Engineer: The target is an Arm DNA-binding domain-containing protein from an unclassified Algoriphagus: MSSATELPLKMYRTKYVLKNPSKKTGIGKIAIEIYFSRDGKRERMYLPTGEEIPEKFWLNGVISKSYPQKGSLFRRLEEKLFELKQKLYQWEKELGFLTVDLIKTKLAE

The starting design is an 85-residue minibinder: GPELDEDEEMTFLQAARAVGIFEAYELLAAYKEARRTGDYSRFFQILAANGVRPEDERETGVFIQFFPDLAELFRRRREELRAAQ

Here is the predicted structure of the unmutated complex.
């Protein structure tokens, strides 16, 4: 995935976050956080990736080198992020702007 | 050695994603070039374009955790930015 894509310039940020690791297993669900800053106001939303990882292998957003599926997991996450960014680009183009509410509406369709 | 291996490149990309950098692959390319040449100007331009401020440890801490050579680089950049006030 190249930074040369036609994705919009920095109207929002995305990152991977680990959600609610289980107390028993330590396994958390990886989500994509979309972060907006508009008119001094900050908004966030979280989209599931369908991927999981034990918390002990999640090092401040970096998958531990000791996790056997590090490479394949990261590749799958990057594929999902790329697909999301393509949708966000198209929706911003159609609507003229993006908000959390607009994204939620489009995803529900 | 001076070149990043595949695991280090992946770790760098993940660190870039952890701080929310949009052009993570472009930043990686700039970092690799800067390591080869010693000139970090483009690297910092890309950070700035992504809204990452080297003076903010919350944004740079993950890079320092996994790439300790960047600790001195970010400290020097913070000093340069203060001096340019």

How does it sit?

Analyst: Its first helix lies across the target's Val62, Ile63 and Phe74, with binder Arg17 pairing with target Glu78. The following loop reaches target Tyr12 and Lys85, and the fourth helix touches target Arg13, Leu59 and Asn60. All structures and outcomes here come from computation, with nothing measured in a lab.

Engineer: Say we put T11R+L13V+A18V into the binder. Thr11 hydrogen-bonds to target Lys70, while Leu13 and Ala18 touch target Phe74 and Gly61. Gain, loss, or no real change?

Analyst: A predicted loss. Both valines keep those partners, but Arg11 gives up the hydrogen bond and sits near target Lys65, where like charges may repel.

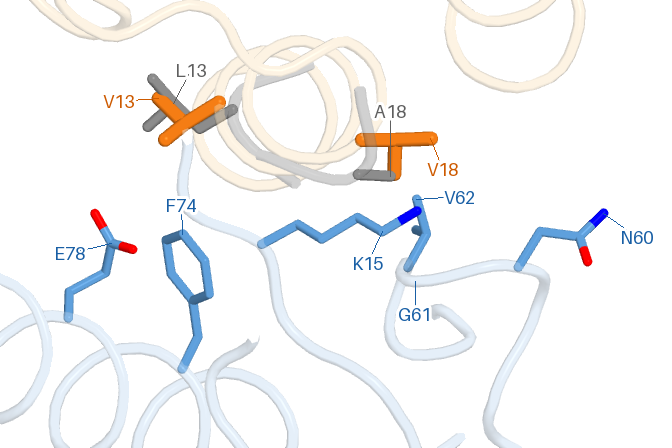
A18V and L13V near target Gly61 and Phe74, with old side chains gray, new ones orange and target residues blue. Each close-up shows one of several predicted models, with close polar atoms joined by dashes; only those that persist from model to model count as bonds in the text.

Engineer: Consider Q14T+F22L. Gln14 contacts target Val62, Ile63 and Phe74, hydrogen-bonding to Ile63's backbone. Phe22 rests against target Leu7, Tyr12 and Lys85. Do these mutations raise, lower, or preserve binding?

Analyst: They lower it, in the model. Leu22 retains target Tyr12 and Lys85, but Thr14 loses Ile63, probably for lack of reach.

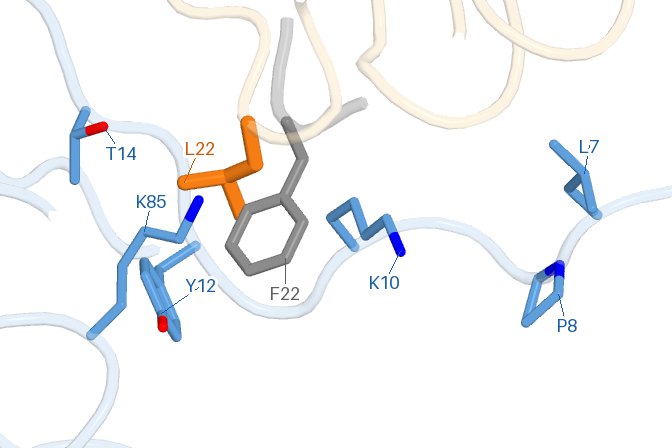
F22L beside target Leu7, Tyr12 and Lys85.

Engineer: Summarise the consequence of Q14R+A18I, at the positions facing target Ile63 and Gly61.

Analyst: Greatly reduced predicted binding, with no reliable placement. Two larger side chains may crowd this patch.

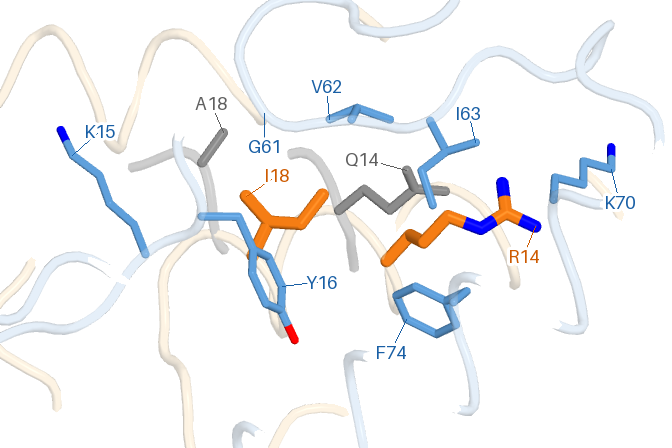
Q14R and A18I with target Gly61, Val62 and Ile63.

Engineer: Would Q14N+A49I lose grip? It replaces Gln14 again, plus Ala49, which grazes target Lys10.

Analyst: Yes, the predicted grip loosens sharply and the pose becomes uncertain. Asparagine may be too short for glutamine's backbone hydrogen bond.

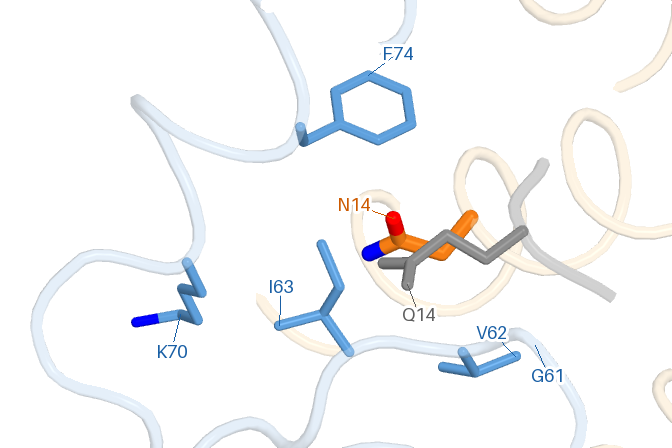
Q14N with target Val62, Ile63 and Phe74.

Engineer: Say we make R17K+E26R. Besides its salt bridge, Arg17 lies against target Tyr16 and Leu81. Glu26 has no steady partner. Gain or loss?

Analyst: A computed loss. Lys17 keeps the bridge to target Glu78 but loses the packing, suggesting that charge alone is insufficient.

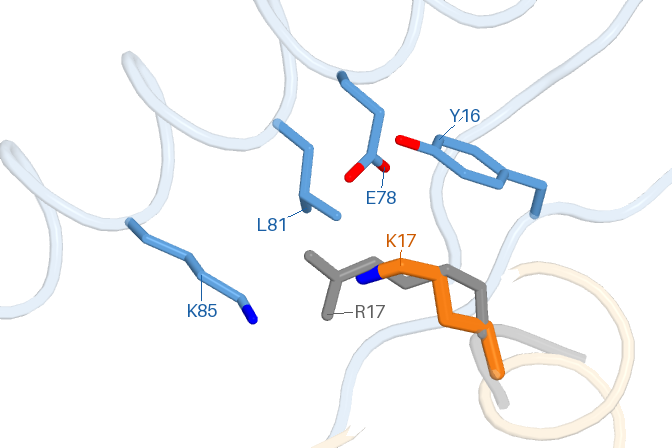
R17K among target Tyr16, Glu78, Leu81 and Lys85.

Engineer: Consider E26V+E59L. Glu26 is free, and Glu59 forms a salt bridge with target Arg13. What happens to binding?

Analyst: It is predicted to hold. Neither replacement makes steady contact, so that bridge seems dispensable.

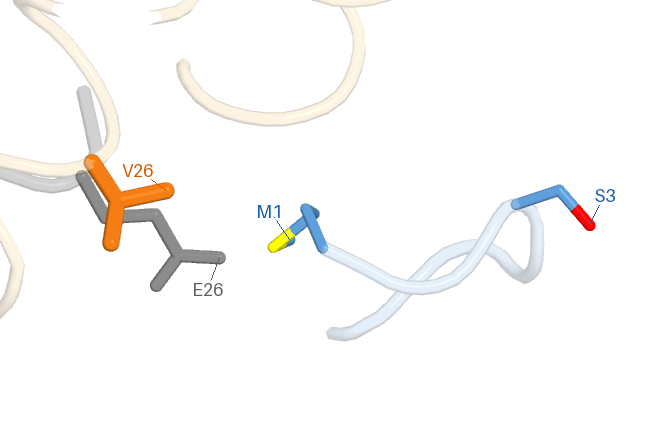
E26V with target Met1 and Ser3.

Engineer: Summarise G20W+Q65L+F66W. Gly20 skims target Arg13, Thr14 and Lys15, Gln65 hydrogen-bonds to target Asn60, and Phe66 touches target Leu59 and Val62.

Analyst: Essentially unaltered predicted binding. Trp20 covers that target strand and reaches Glu33 and Tyr35, Trp66 keeps its partners, and Leu65 loses the hydrogen bond. More contact need not mean improvement.

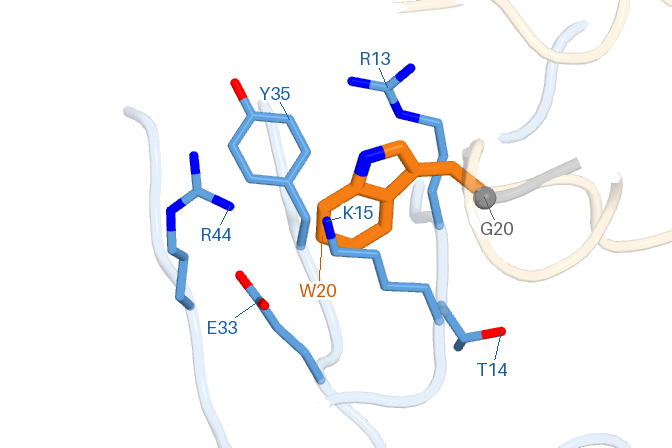
G20W beside target Arg13, Lys15, Glu33 and Tyr35.

Engineer: Would M10Y+E23Q+E26K lose grip? Met10 lies on target Lys70, Gly71 and Phe74, Glu23 pairs with target Lys10, and Glu26 is free.

Analyst: Yes, in the prediction. Tyr10 hydrogen-bonds to target Arg75 but leaves Lys70 and Gly71, and Gln23 forfeits the salt bridge. Removing two acids may also suit this lysine-rich target poorly.

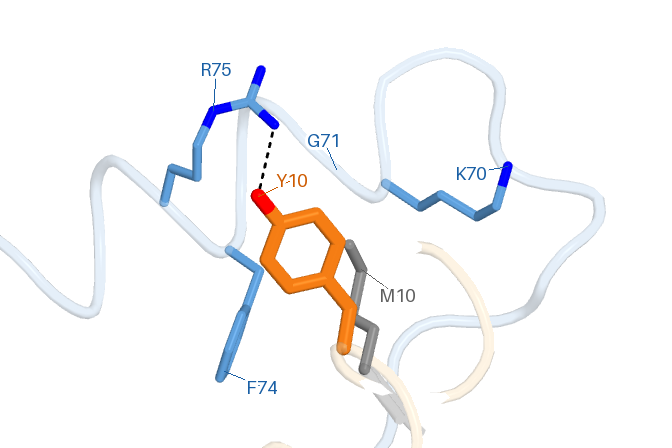
M10Y near target Lys70, Gly71, Phe74 and Arg75.

Engineer: Say we introduce L13V+G20E+L73A. Leu13 touches target Phe74, Gly20 skims the strand, and Leu73 has no steady partner. Gain or loss?

Analyst: A predicted gain, making this the baseline. Val13 still meets target Phe74, while Glu20 lies against target Arg13 and Lys15 and forms a salt bridge with Arg13. That pairing plausibly helps despite nearby target Glu33, though no mutation is isolated.

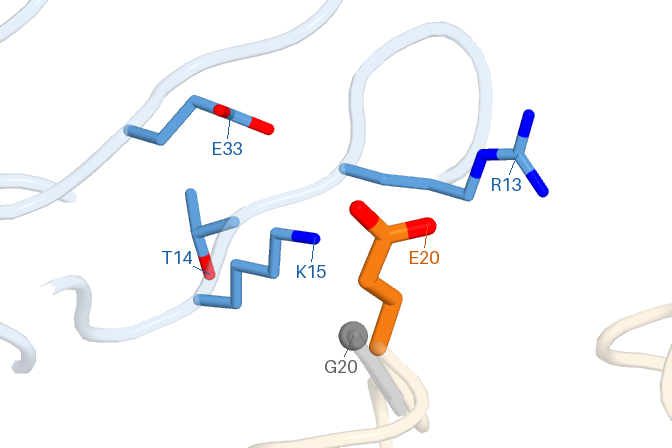
G20E beside target Arg13, Lys15 and Glu33.

Engineer: Consider M10W+F22W. Met10 spans target Lys70, Gly71 and Phe74, and Phe22 now rests on target Tyr12 and Lys85. Does binding rise or fall?

Analyst: It is computed to fall. Trp22 adds contacts, but Trp10 leaves target Lys70 and Gly71 for Arg75, and binder Thr11 loses its hydrogen bond. As with tyrosine, a ring at position 10 may unsettle the helix.

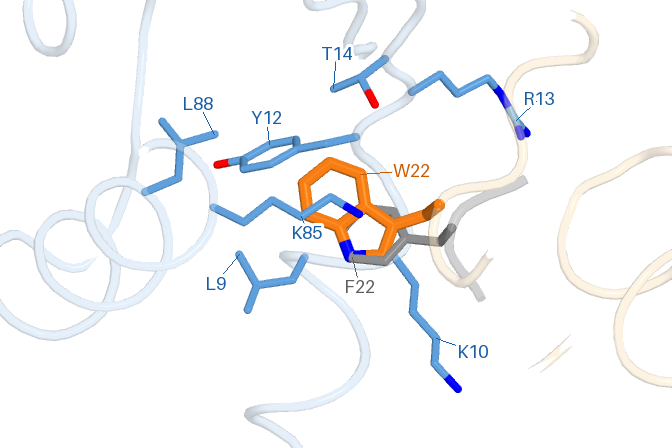
F22W near target Tyr12, Thr14 and Lys85.

Engineer: Summarise Q14D+E23M, replacing the partners of target Ile63 and Lys10.

Analyst: Much weaker predicted binding, without a trustworthy pose. A short, charged aspartate probably suits the greasy patch badly, and Met23 cannot form a salt bridge.

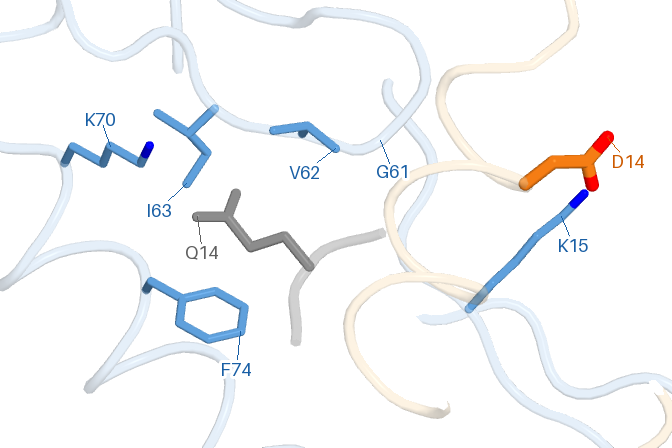
Q14D overlaid on the earlier design's pose, near target Val62, Ile63 and Phe74.

Engineer: Would M10Q+F22W+V62L lose grip? Met10 and Phe22 sit as before, and binder Val62 brushes target Asn60.

Analyst: No, the modelled grip stays about the same. Gln10 keeps target Phe74 and hydrogen-bonds to Gly71's backbone, while Leu62 remains marginal. Trp22 appears tolerable, which points to Trp10 in the earlier loss.

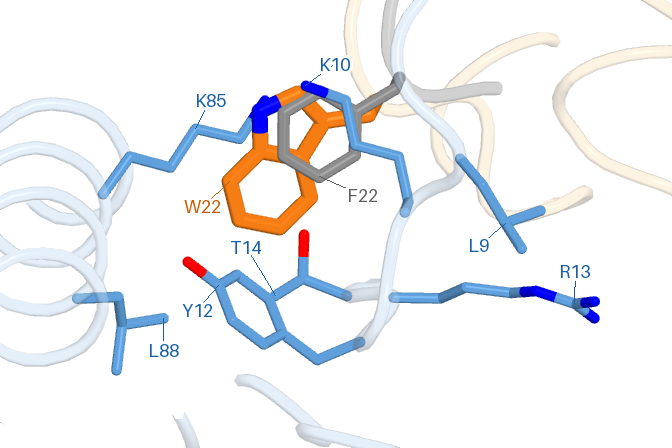
F22W with target Lys10, Tyr12 and Lys85.

Engineer: Say we make F22M+F66Y. Phe22 touches target Tyr12 and Lys85, and Phe66 touches target Leu59 and Val62. Gain or loss?

Analyst: A computed gain, and both mutations enter the baseline. Met22 adds target Lys10, Arg13 and Thr14 and a backbone hydrogen bond to Lys85. Tyr66 keeps only target Val62. Methionine's flexibility may help, but the credit cannot be divided.

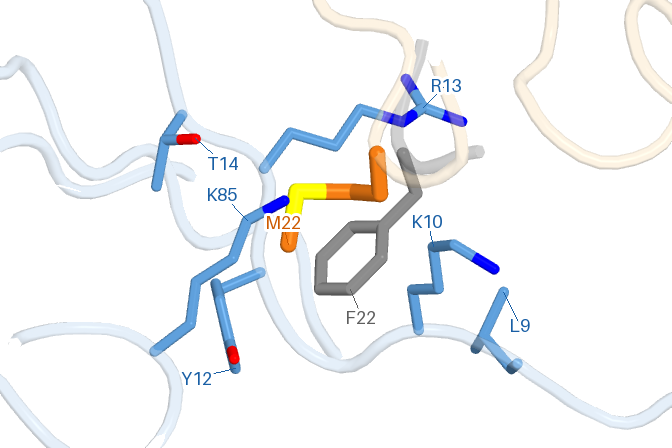
F22M among target Lys10, Tyr12, Arg13, Thr14 and Lys85.

Engineer: Consider V13A+R17Q, which alters the partners of target Phe74 and Glu78. Is binding preserved?

Analyst: Predicted binding drops steeply, and no dependable pose emerges. Alanine offers less hydrophobic surface, and glutamine cannot supply the salt bridge.

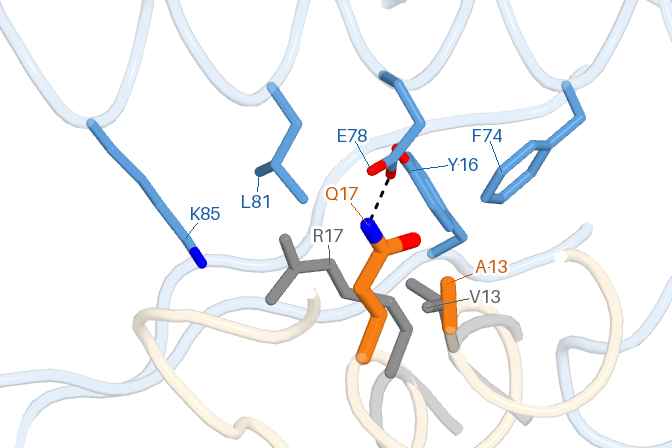
R17Q and V13A with target Phe74, Glu78 and Leu81.

Engineer: Summarise V13A+Q14N+E20P. Val13 and Gln14 share target Phe74, and Glu20 now pairs with target Lys15.

Analyst: Severely reduced predicted binding, with the placement unresolved. Two side chains shorten and a charge pair goes, so the harm could come from any of them.

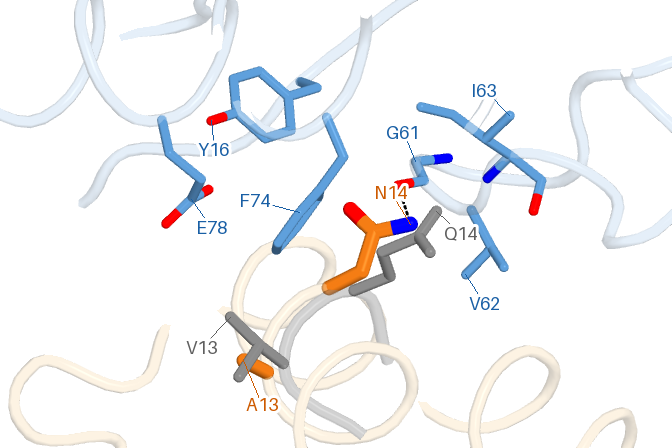
Q14N and V13A with target Val62, Ile63 and Phe74.

Engineer: Would R17Y+A18N lose grip? Arg17 contacts target Tyr16, Glu78 and Leu81, while Ala18 grazes target Lys15, Asn60 and Gly61.

Analyst: Yes, it is expected to loosen. Tyr17 hydrogen-bonds to target Glu78, and Asn18 to the backbone of target Asn60. However, the binder shifts and Glu20 loses target Lys15, so the new bonds apparently fail to replace two salt bridges.

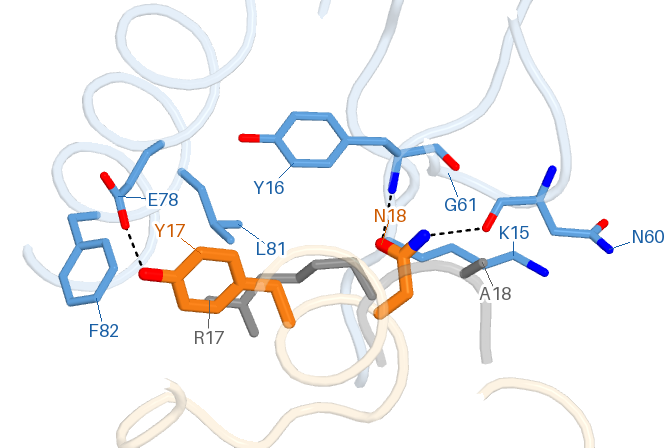
R17Y and A18N near target Asn60, Glu78, Leu81 and Phe82.

Engineer: Say we introduce Q14M+M22F. Gln14 holds target Val62, Ile63 and Phe74, and Met22 spreads from target Tyr12 to Lys85. Gain or loss?

Analyst: A predicted gain, which becomes the baseline. Met14 gives up the hydrogen bond but keeps all those partners and adds target Tyr16 and Trp58. Phe22 sheds target Arg13 and Thr14, so the likelier cause is methionine filling the hydrophobic pocket.

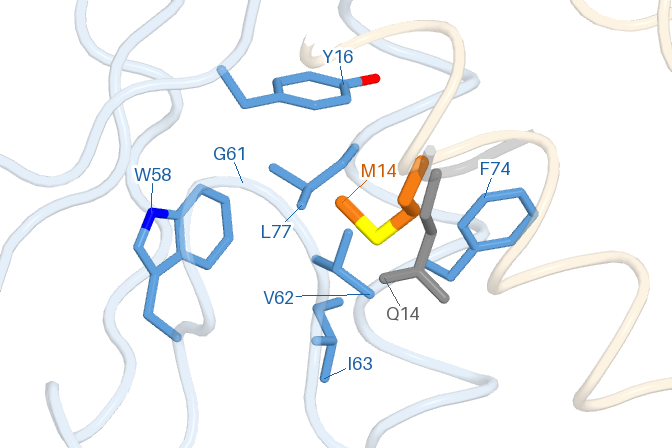
Q14M among target Tyr16, Trp58, Val62, Ile63 and Phe74.

Engineer: Consider T11D+M14V. Thr11 hydrogen-bonds to target Lys70, and Met14 occupies that pocket. Does binding rise or fall?

Analyst: It falls heavily in the model, leaving no credible pose. Valine is hydrophobic but probably too short, though Asp11 may contribute.

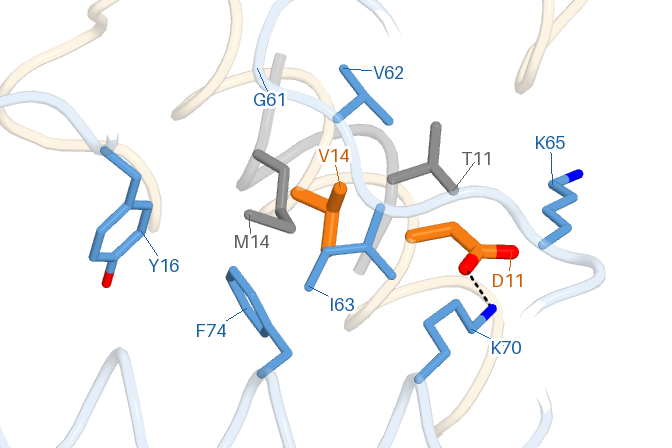
M14V and T11D with target Ile63, Lys70 and Phe74.

Engineer: Summarise M10D+R17S. Met10 covers target Lys70, Gly71 and Phe74, and Arg17 bridges to target Glu78.

Analyst: Greatly reduced predicted binding. Asp10 pairs with target Arg75, but Ser17 loses Glu78, and binder Met14 slips off target Tyr16 and Trp58. Arginine may help seat the whole helix.

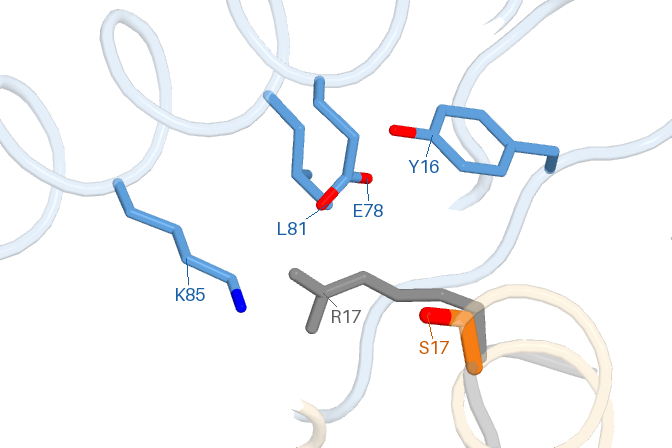
R17S with target Tyr16, Glu78, Leu81 and Lys85.

Engineer: Which design comes out best?

Analyst: The one carrying L13V+Q14M+G20E+F66Y+L73A, with Phe22 restored. It has a confidently modelled interface and is predicted to bind far better than the start.

Its sequence is: GPELDEDEEMTFVMAARAVEIFEAYELLAAYKEARRTGDYSRFFQILAANGVRPEDERETGVFIQYFPDLAEAFRRRREELRAAQ

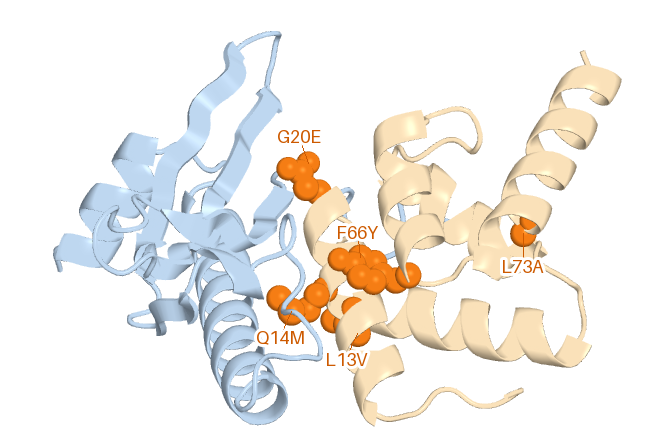
The final complex, with the target pale blue, the binder pale orange and side chains that differ from the start as orange spheres.

Engineer: What does this target want from a binder?

Analyst: The predictions favor a first helix with long, flexible, hydrophobic methionine at 14, reaching target Tyr16, Trp58, Val62, Ile63 and Phe74. Arginine at 17 supplies both packing and a salt bridge to target Glu78. Around them, they favor methionine or glutamine at 10, threonine at 11 for target Lys70, and valine or leucine at 13. In the loop, glutamate at 20 suits target Arg13 and Lys15, and phenylalanine or methionine at 22 suits target Tyr12 and Lys85. Tyrosine at 66 fits against target Val62.

They disfavor short or charged residues at 14, replacing Arg17, rings at 10, alanine at 13 and charges at 11. Every variant combines mutations, so each single-position preference remains an inference.